# An antibody Fv against the toxin HicA

The target was HicA from Dehalococcoides, a toxin of the toxin–antitoxin type.

Target sequence: MSIEKLINQIKANPNKVTEADCDKLLIASGYELRRSAGSHKVYHKANSMPITIISPKSSKYVRPEYVERMTKMLKLGE

Starting Fv: VH: EVQLQQSGPELVKPGASVKISCKASGYTSIVQPVNWMKQSPEKSLEWIGEIQPYSGITTDNQKFKAKATLTVDKSSSTAYMQLKSLTSEDSAVYYCARGGEFYWGQGTSVTVSS VL: DIVLTQSPASLAVSLGQRATISCRASESLLYDGDSYLQWYQQKPGQPPKVLIYAASKLASGVPARFSGSGSGTDFSLNIHPVEEDDIAMYFCQQVLKPPLTFGGGTKLEIK

Modelled complex:
């Protein structure tokens, strides 16, 4: 699946976004996973603010507010 | 490996505008921002802003908001910075950078003759 | 705006000795356990090259004689042993909060 198609799916339905989807998008955006502590995954990119993804405990989907924060920080629109 | 090719040197009169291009070759990510920096001989590097090539959304340094306009052409993988109302204080080398700090353009010298 | 103050403005170091460059931030650069400061090297006629990110993490391809230390507001770049190839300008940059800002630079020379 192309990164553009992944972005469109994430924006269309932030309630159905997996941790793997977030990881794929962040890596494509030039981030690397720098720390994983408990449920927190912190992604770093040089010349950019860090982005944190919270691993879901009882769902396969990341909570939509974290997905929406990620897309806002990546400046993907909406 | 990404290489960023910037447009060539500009020698211009005060009051003119210039448009600097920054074209990526090799691997291209539509979601990696393009950053722009100014470096004058007597000053440190200054961050002008960044543009998200996917959306066209910018984050601008307020100091340069009236001076610089950032745009992108997704189809050609080319970012642009337009500098307007040029004065001698705008004489500098301008850089674009992508993929964090690993990929920098070669720089574009802008000289505003007095 | 976060102001970065580098010192010294220039320094001369004998080959094989240690060079230490300081960078102080006007606000803490600490976020979630990491400090968001980068160090760059710039040789004449070339773009800057990142040496260190996240205050202490070595960028790919950078020799281990470069190291970064510090947290929060006070940071150092160390070069040991200094080699002739290290003659350059060095800059710190904060990447925590826009506008992204740079230190004034430090010129390293071999004496």
């Amino acid at each position: 699946m192309s990164i553009e198609k992944l972005i469109n799916q994430i924006k269309a339905n932030p309630n159905k976004v997996t941790e793997a989807d977030c990881d794929k998008l962040l890596i494509a955006s030039g981030y690397e996973l720098r720390r994983s502590a408990g449920s927190h995954k912190v992604y770093h990119k040089a010349n950019s603010m860090p982005i944190t993804i919270i691993s879901p405990k009882s769902s396969k989907y990341v909570r939509p507010e974290y997905v929406e924060r990620m897309t806002k920080m990546l400046k993907l629109g909406e | 490996e990404v290489q960023l090719q910037q447009s060539g040197p500009e020698l211009v009169k005060p009051g003119a505008s210039v448009k600097i291009s920054c074209k990526a070759s090799g691997y291209t990510s539509i979601v990696q921002p393009v950053n722009w920096m100014k470096q004058s001989p007597e000053k440190s590097l200054e961050w002008i802003g960044e543009i998200q090539p996917y959306s066209g959304i910018t984050t601008d340094n307020q100091k340069f908001k009236a001076k610089a306009t950032l745009t992108v052409d997704k189809s050609s993988s080319t970012a642009y910075m337009q500098l307007k109302s040029l004065t001698s204080e705008d004489s500098a080398v301008y850089y674009c950078a992508r993929g964090g700090e690993f990929y920098w353009g070669q720089g574009t010298s802008v000289t505003v003759s007095s | 705006d976060i102001v970065l103050t580098q010192s010294p403005a220039s320094l001369a170091v004998s080959l094989g000795q240690r060079a230490t460059i300081s960078c102080r931030a006007s606000e803490s650069l600490l976020y979630d356990g990491d400090s968001y400061l980068q160090w760059y090297q710039q040789k004449p006629g070339q773009p800057p090259k990142v040496l260190i990110y996240a205050a202490s993490k070595l960028a790919s391809g950078v020799p281990a004689r470069f190291s970064g230390s510090g947290s929060g507001t006070d940071f150092s770049l160390n070069i040991h042993p200094v080699e002739e190839d290290d003659i350059a300008m060095y800059f710190c940059q904060q990447v925590l909060k826009p506008p992204l800002t740079f230190g004034g630079g430090t010129k390293l020379e071999i004496k």

The site spanned helices, strands and loops. The heavy chain met the target around Ile7, Ala28 and Lys75, and the light chain around Arg34, Arg35 and His44 to Pro50. Numbering is sequential along each chain. All structures and all judgements about binding were computed, not measured.

## The heavy-chain loops and the arginine pair

Heavy V31I with heavy Q52N seemed, in prediction, to lower affinity. Val31 had rested against target Ala28 and Ser29, and Gln52 had hydrogen-bonded to the target's Leu74 backbone. Extra bulk or a shorter amide may have fitted poorly, but the variant could not be placed reliably.

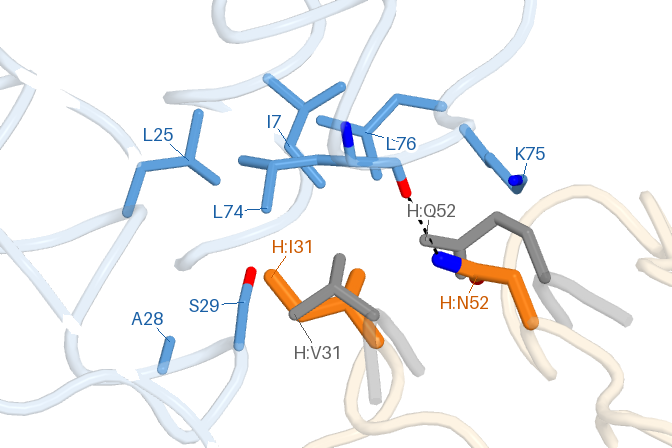
Heavy V31I and Q52N near target Ala28, Ser29 and Leu74, with old side chains gray, new ones orange and target residues blue. Each close-up shows one of several predicted models, with close polar atoms joined by dashes; the description keeps to bonds found in a majority of the models.

For heavy I57G, heavy E101D and light Y53N, predicted binding was far weaker than the parent sequence's. Ile57 had lain against target Lys75 and Tyr53 had hydrogen-bonded to target Glu32 and Arg34, while Glu101 had no lasting partner. With the new pose uncertain, no single cause emerged.

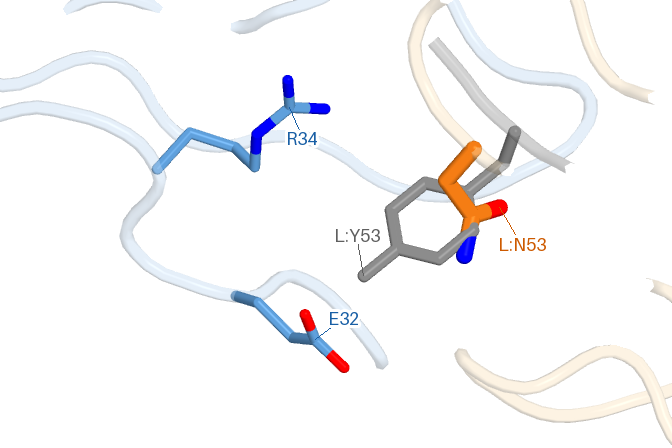
Light Y53N beside target Glu32 and Arg34.

What heavy P33N, heavy E101Q and light D32N did to predicted binding was weaken it sharply. Asp32 had formed a salt bridge with target Arg35, which a neutral amide cannot replace. Pro33, which grazed target Lys45, may also have stiffened its loop.

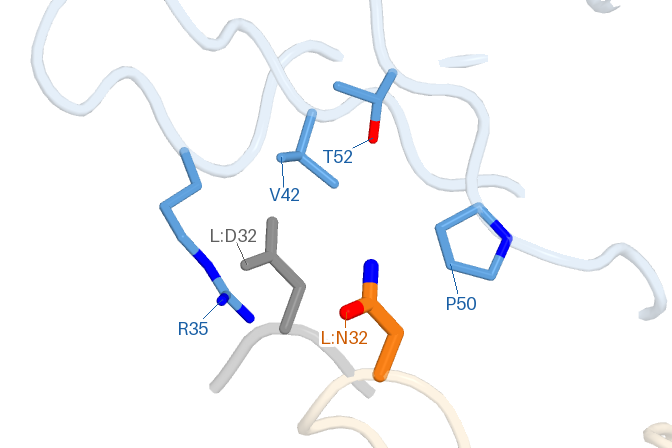
Light D32N beside target Arg35.

Heavy S55T with light Q93M appeared to leave modelled affinity where it was. Threonine retained a hydroxyl, along with serine's hydrogen bond to the target's Lys75 backbone and its contact with Leu76. Methionine lost Gln93's bond to target Asn47, but heavy Glu50 gained one, perhaps compensating. The parent sequence stayed.

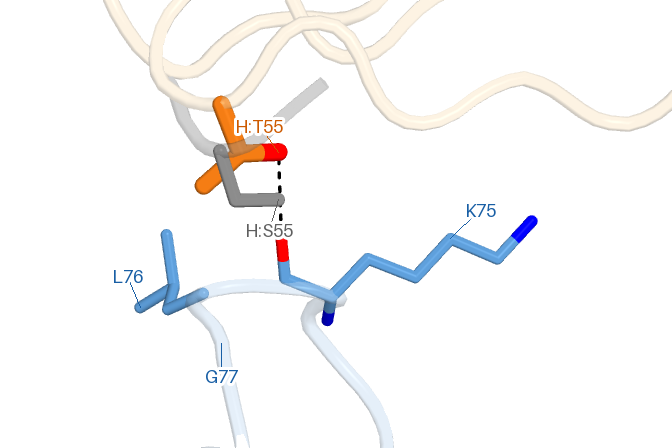
Heavy S55T beside target Lys75 and Leu76.

The variant with heavy V31N, heavy Q32Y and light Y53D was predicted to bind far more weakly. It put a polar group and a bulky ring against the target's Ala28 to Gly30 stretch, and an acid near target Glu32. Any of these could have hurt, and no dependable structure distinguished them.

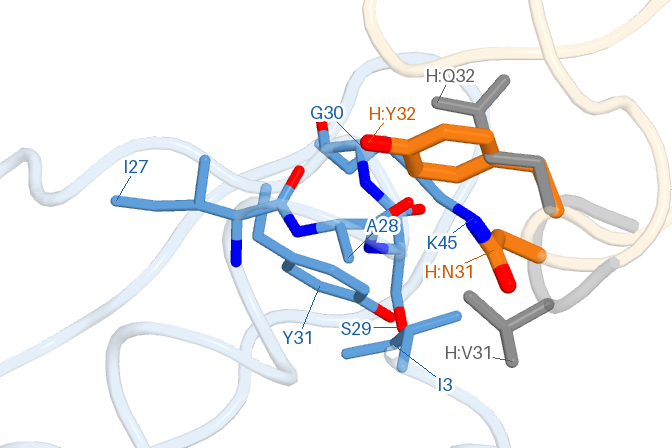
Heavy V31N and Q32Y, overlaid on the parent pose, near target Ala28, Ser29 and Gly30.

Heavy Y54S, heavy T59Y and light L96W greatly weakened predicted binding. Tyr54 had covered target Ile7 and Leu76 and hydrogen-bonded to Asn8, and serine is probably too small to shield that hydrophobic patch. The other substitutions added large rings where contact with target Lys75 and Met49 had been slight.

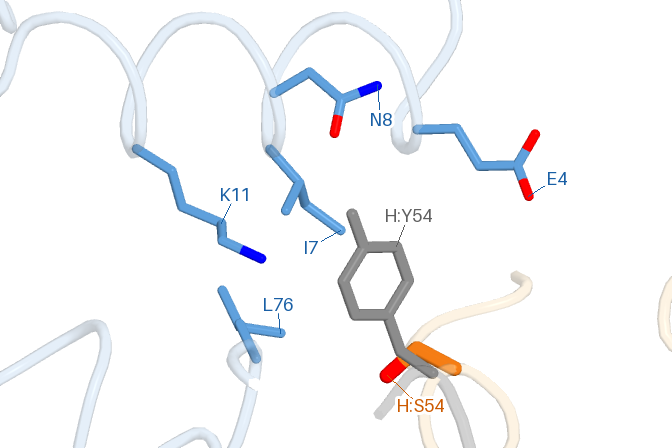
Heavy Y54S near target Ile7, Asn8 and Leu76.

Heavy Q32E with heavy S55Y seemed to leave computed affinity much lower. Glutamate brought charge against target Ser29 and Gly30, while tyrosine replaced a small hydroxyl side chain bonded to the target backbone. Crowding at heavy 55 would fit the earlier tolerance of threonine, though the new arrangement was unresolved.

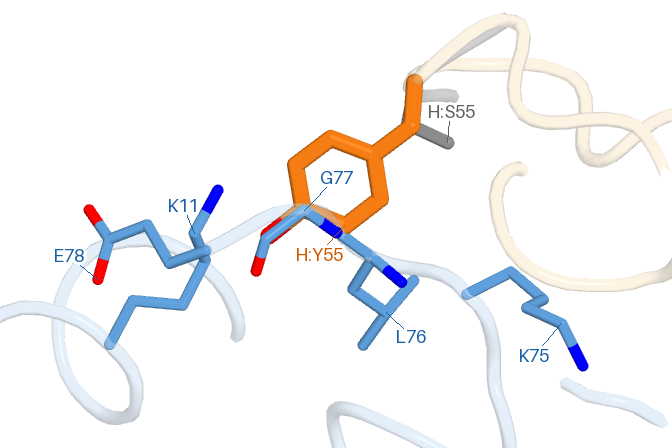
Heavy S55Y, overlaid on the parent pose, near target Lys75 and Leu76.

With heavy S55G, heavy E101D and light D34E, predicted binding fell far below the parent's. Glycine removed the hydroxyl that serine and threonine shared. Asp34 had engaged target Arg35 and His44, and glutamate preserved the charge but changed its reach.

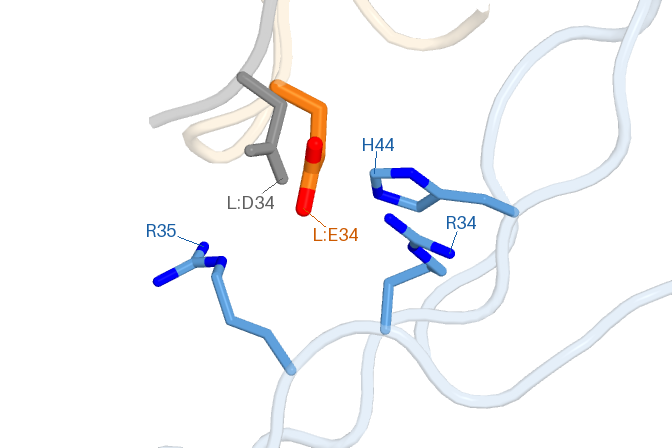
Light D34E, overlaid on the parent pose, beside target Arg35 and His44.

The predicted effect of heavy I57K with heavy E101T was a large loss of binding. Ile57 had offered target Lys75 a nonpolar surface, whereas lysine would bring a like charge. Repulsion was plausible, but the loss of Glu101 could not be discounted.

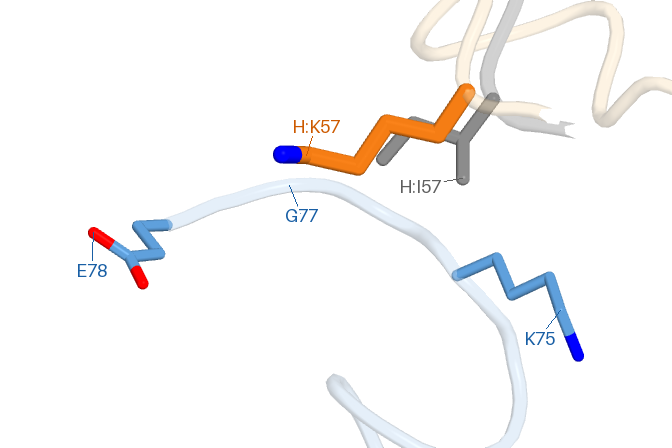
Heavy I57K near target Lys75.

Heavy I30F with heavy V31P appeared to reduce modelled affinity greatly. Ile30 had leaned on target Glu4, and Val31 on Ala28 and Ser29. A larger ring followed by a backbone-constraining proline may have distorted this heavy-chain loop.

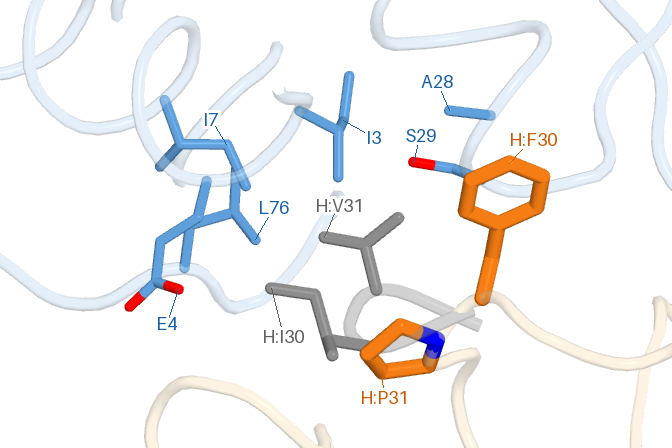
Heavy I30F and V31P, overlaid on the parent pose, near target Glu4, Ala28 and Ser29.

Heavy N35S with light D34E gave far weaker predicted binding. Asn35 had only brushed target Asn47. This second poor result with D34E suggested that the longer acid fitted badly beside target Arg35 and His44, although it was never tested alone.

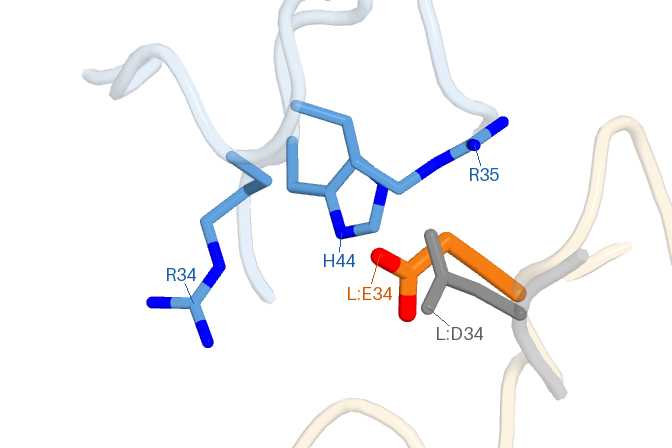
Light D34E, overlaid on the parent pose, near target Arg34, Arg35 and His44.

## The flanks of the site

Heavy Q52M with light Y53S left predicted binding about as it was, and was not carried forward. Methionine stayed against target Lys75 but lost the Leu74 hydrogen bond. Serine gave up target Glu32 and Arg34, and light Asp34 lost its salt bridge. New salt bridges, from heavy Glu50 to target Lys75 and heavy Lys74 to target Glu4, may have compensated. Losing Tyr53's contacts therefore seemed insufficient to explain the earlier declines.

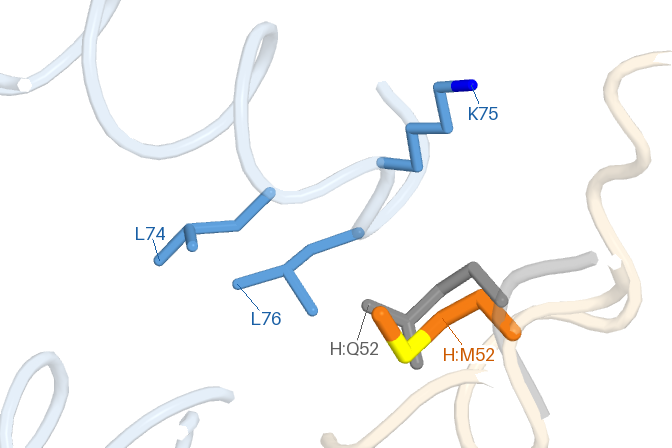
Heavy Q52M beside target Leu74 and Lys75.

Light G33F, Y36H and L100K together seemed to leave computed affinity unchanged. Phe33 settled against target Arg35, and Lys100 added a hydrogen bond to the target's Asn47 backbone. His36 kept target Pro50 but lost His44, and light Asp34 again lost its salt bridge. Gains and losses apparently balanced, and the parent sequence remained.

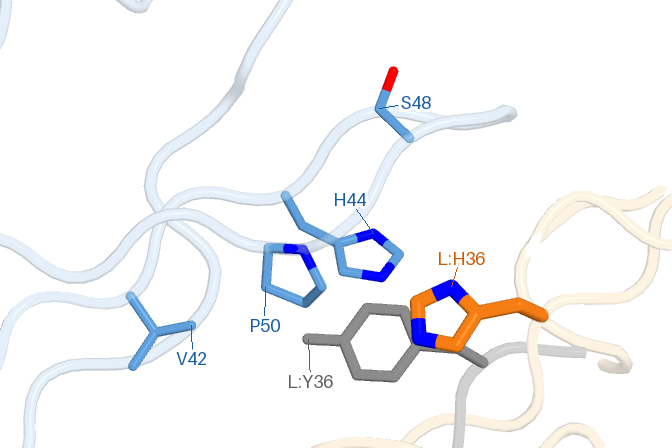
Light Y36H near target His44 and Pro50.

## Around the target's Gly30 and Lys45 loops

For heavy Q32T, heavy G100A and light P98A, predicted binding was stronger than the parent's. Gln32 had simply lain against target Ser29 and Gly30, whereas the shorter threonine hydrogen-bonded to the Ala28 backbone. Gly100 had grazed target Ala46, while Ala100 formed a main-chain hydrogen bond with target Gly30. Light Ala98 lost a faint contact with target Met49, and heavy Glu50 gained a salt bridge to target Lys45. A closer polar fit was a plausible explanation, though no substitution could be credited alone. This became the parent sequence.

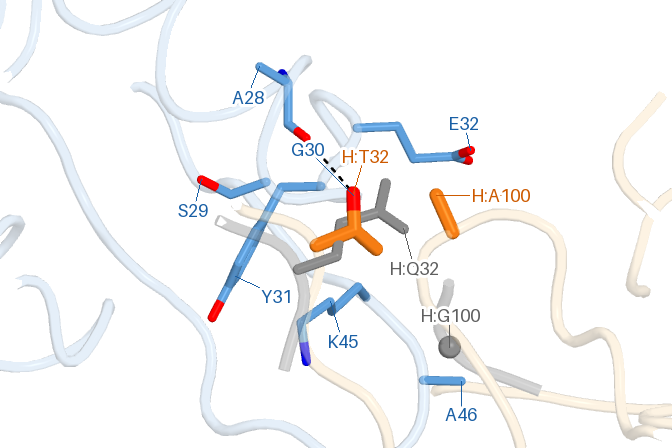
Heavy Q32T and G100A near target Ala28, Ser29 and Gly30.

Heavy E50K, I57F and A100P together weakened predicted binding severely. Lysine reversed the charge facing target Lys45, and phenylalanine added bulk at target Lys75. Proline, lacking an amide hydrogen, may have disrupted the main-chain bond to target Gly30. The model was too uncertain to confirm these readings.

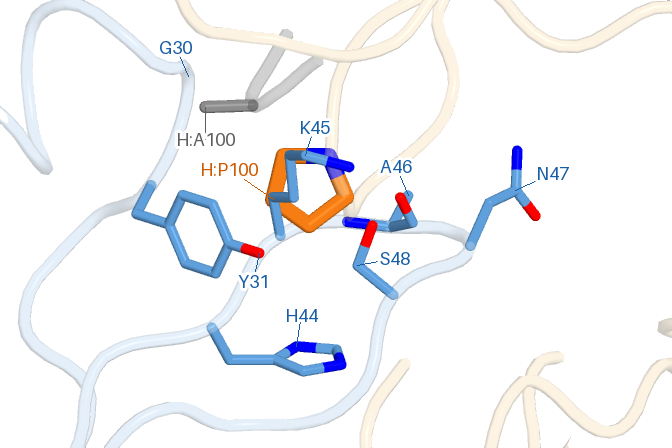
Heavy A100P, overlaid on the parent pose, near target Gly30 and Ala46.

Heavy F102E with light Q38V appeared to leave modelled affinity far lower. Phe102 had rested on target Ala46, a nonpolar contact poorly suited to a carboxylate. Light Gln38 no longer had a regular target partner, so contacts could not explain any effect of the valine.

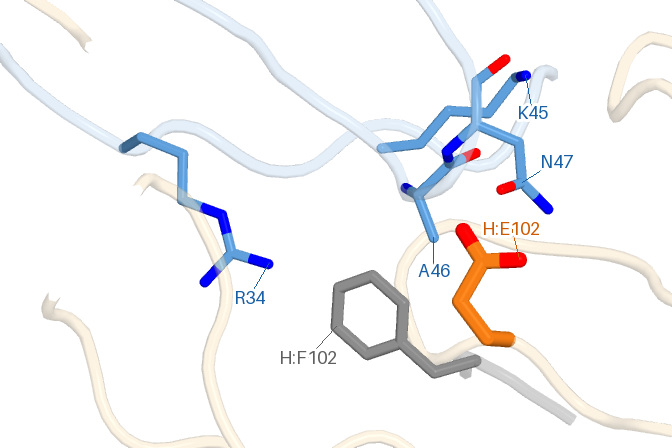
Heavy F102E, overlaid on the parent pose, near target Ala46.

The light Y31F and L100G variant was predicted to bind more strongly than the parent. Tyr31 had touched target Pro50, and phenylalanine reached Met49 as well, suggesting that this nonpolar patch suited a ring without a hydroxyl. Gly100 gave up most of leucine's contact with target Asn47, perhaps making room. Heavy Ala100 gained contact with target Glu32, while heavy Thr32 lost Ser29. Both substitutions were kept, their separate effects unknown.

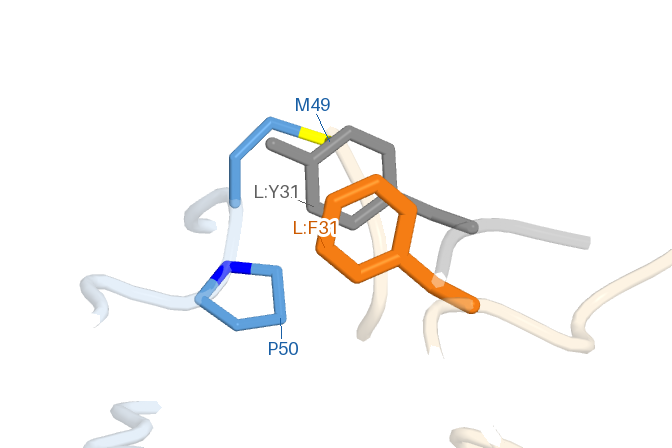
Light Y31F beside target Met49 and Pro50.

## The whole interface

The best design carried heavy Q32T and G100A with light Y31F, P98A and L100G. It was predicted to bind far better than the starting Fv, with moderate confidence in the modelled interface.

Final Fv: VH: EVQLQQSGPELVKPGASVKISCKASGYTSIVTPVNWMKQSPEKSLEWIGEIQPYSGITTDNQKFKAKATLTVDKSSSTAYMQLKSLTSEDSAVYYCARGAEFYWGQGTSVTVSS VL: DIVLTQSPASLAVSLGQRATISCRASESLLFDGDSYLQWYQQKPGQPPKVLIYAASKLASGVPARFSGSGSGTDFSLNIHPVEEDDIAMYFCQQVLKAPGTFGGGTKLEIK

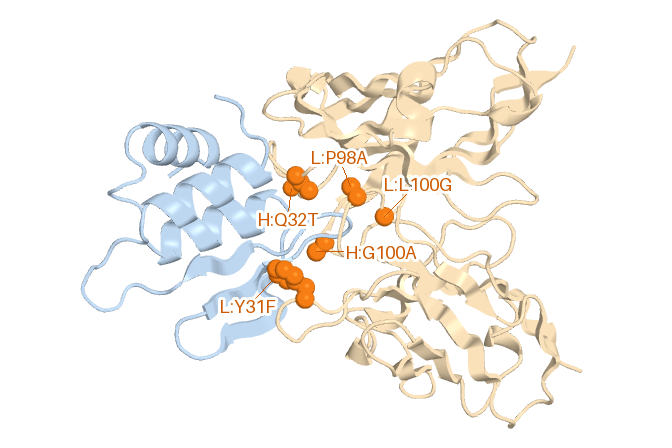
The final complex, with the target pale blue, the binder pale orange and side chains that differ from the start as orange spheres.

The predictions favored close-fitting residues along the target's exposed backbone: heavy Thr32 at Ala28, heavy Ala100 between Gly30 and Ala46, and serine or threonine at heavy 55 beside Lys75. They favored hydrophobic cover from heavy Val31 on Ala28, heavy Tyr54 on Ile7 and Leu76, heavy Ile57 on Lys75, heavy Phe102 on Ala46, and light Phe31 on Met49 and Pro50. Acids answered the target's basic residues, with heavy Glu50 at Lys45, heavy Glu101 at Arg34, and light Asp32 and Asp34 at Arg35.

Heavy 52 and light 36, 53, 93 and 100 accepted some replacements. The predictions argued against large rings at heavy 30, 32 and 55, proline at heavy 31 or 100, positive charge facing the target's lysines, and altering those four acids. Because every variant combined substitutions, each of these preferences remains an inference.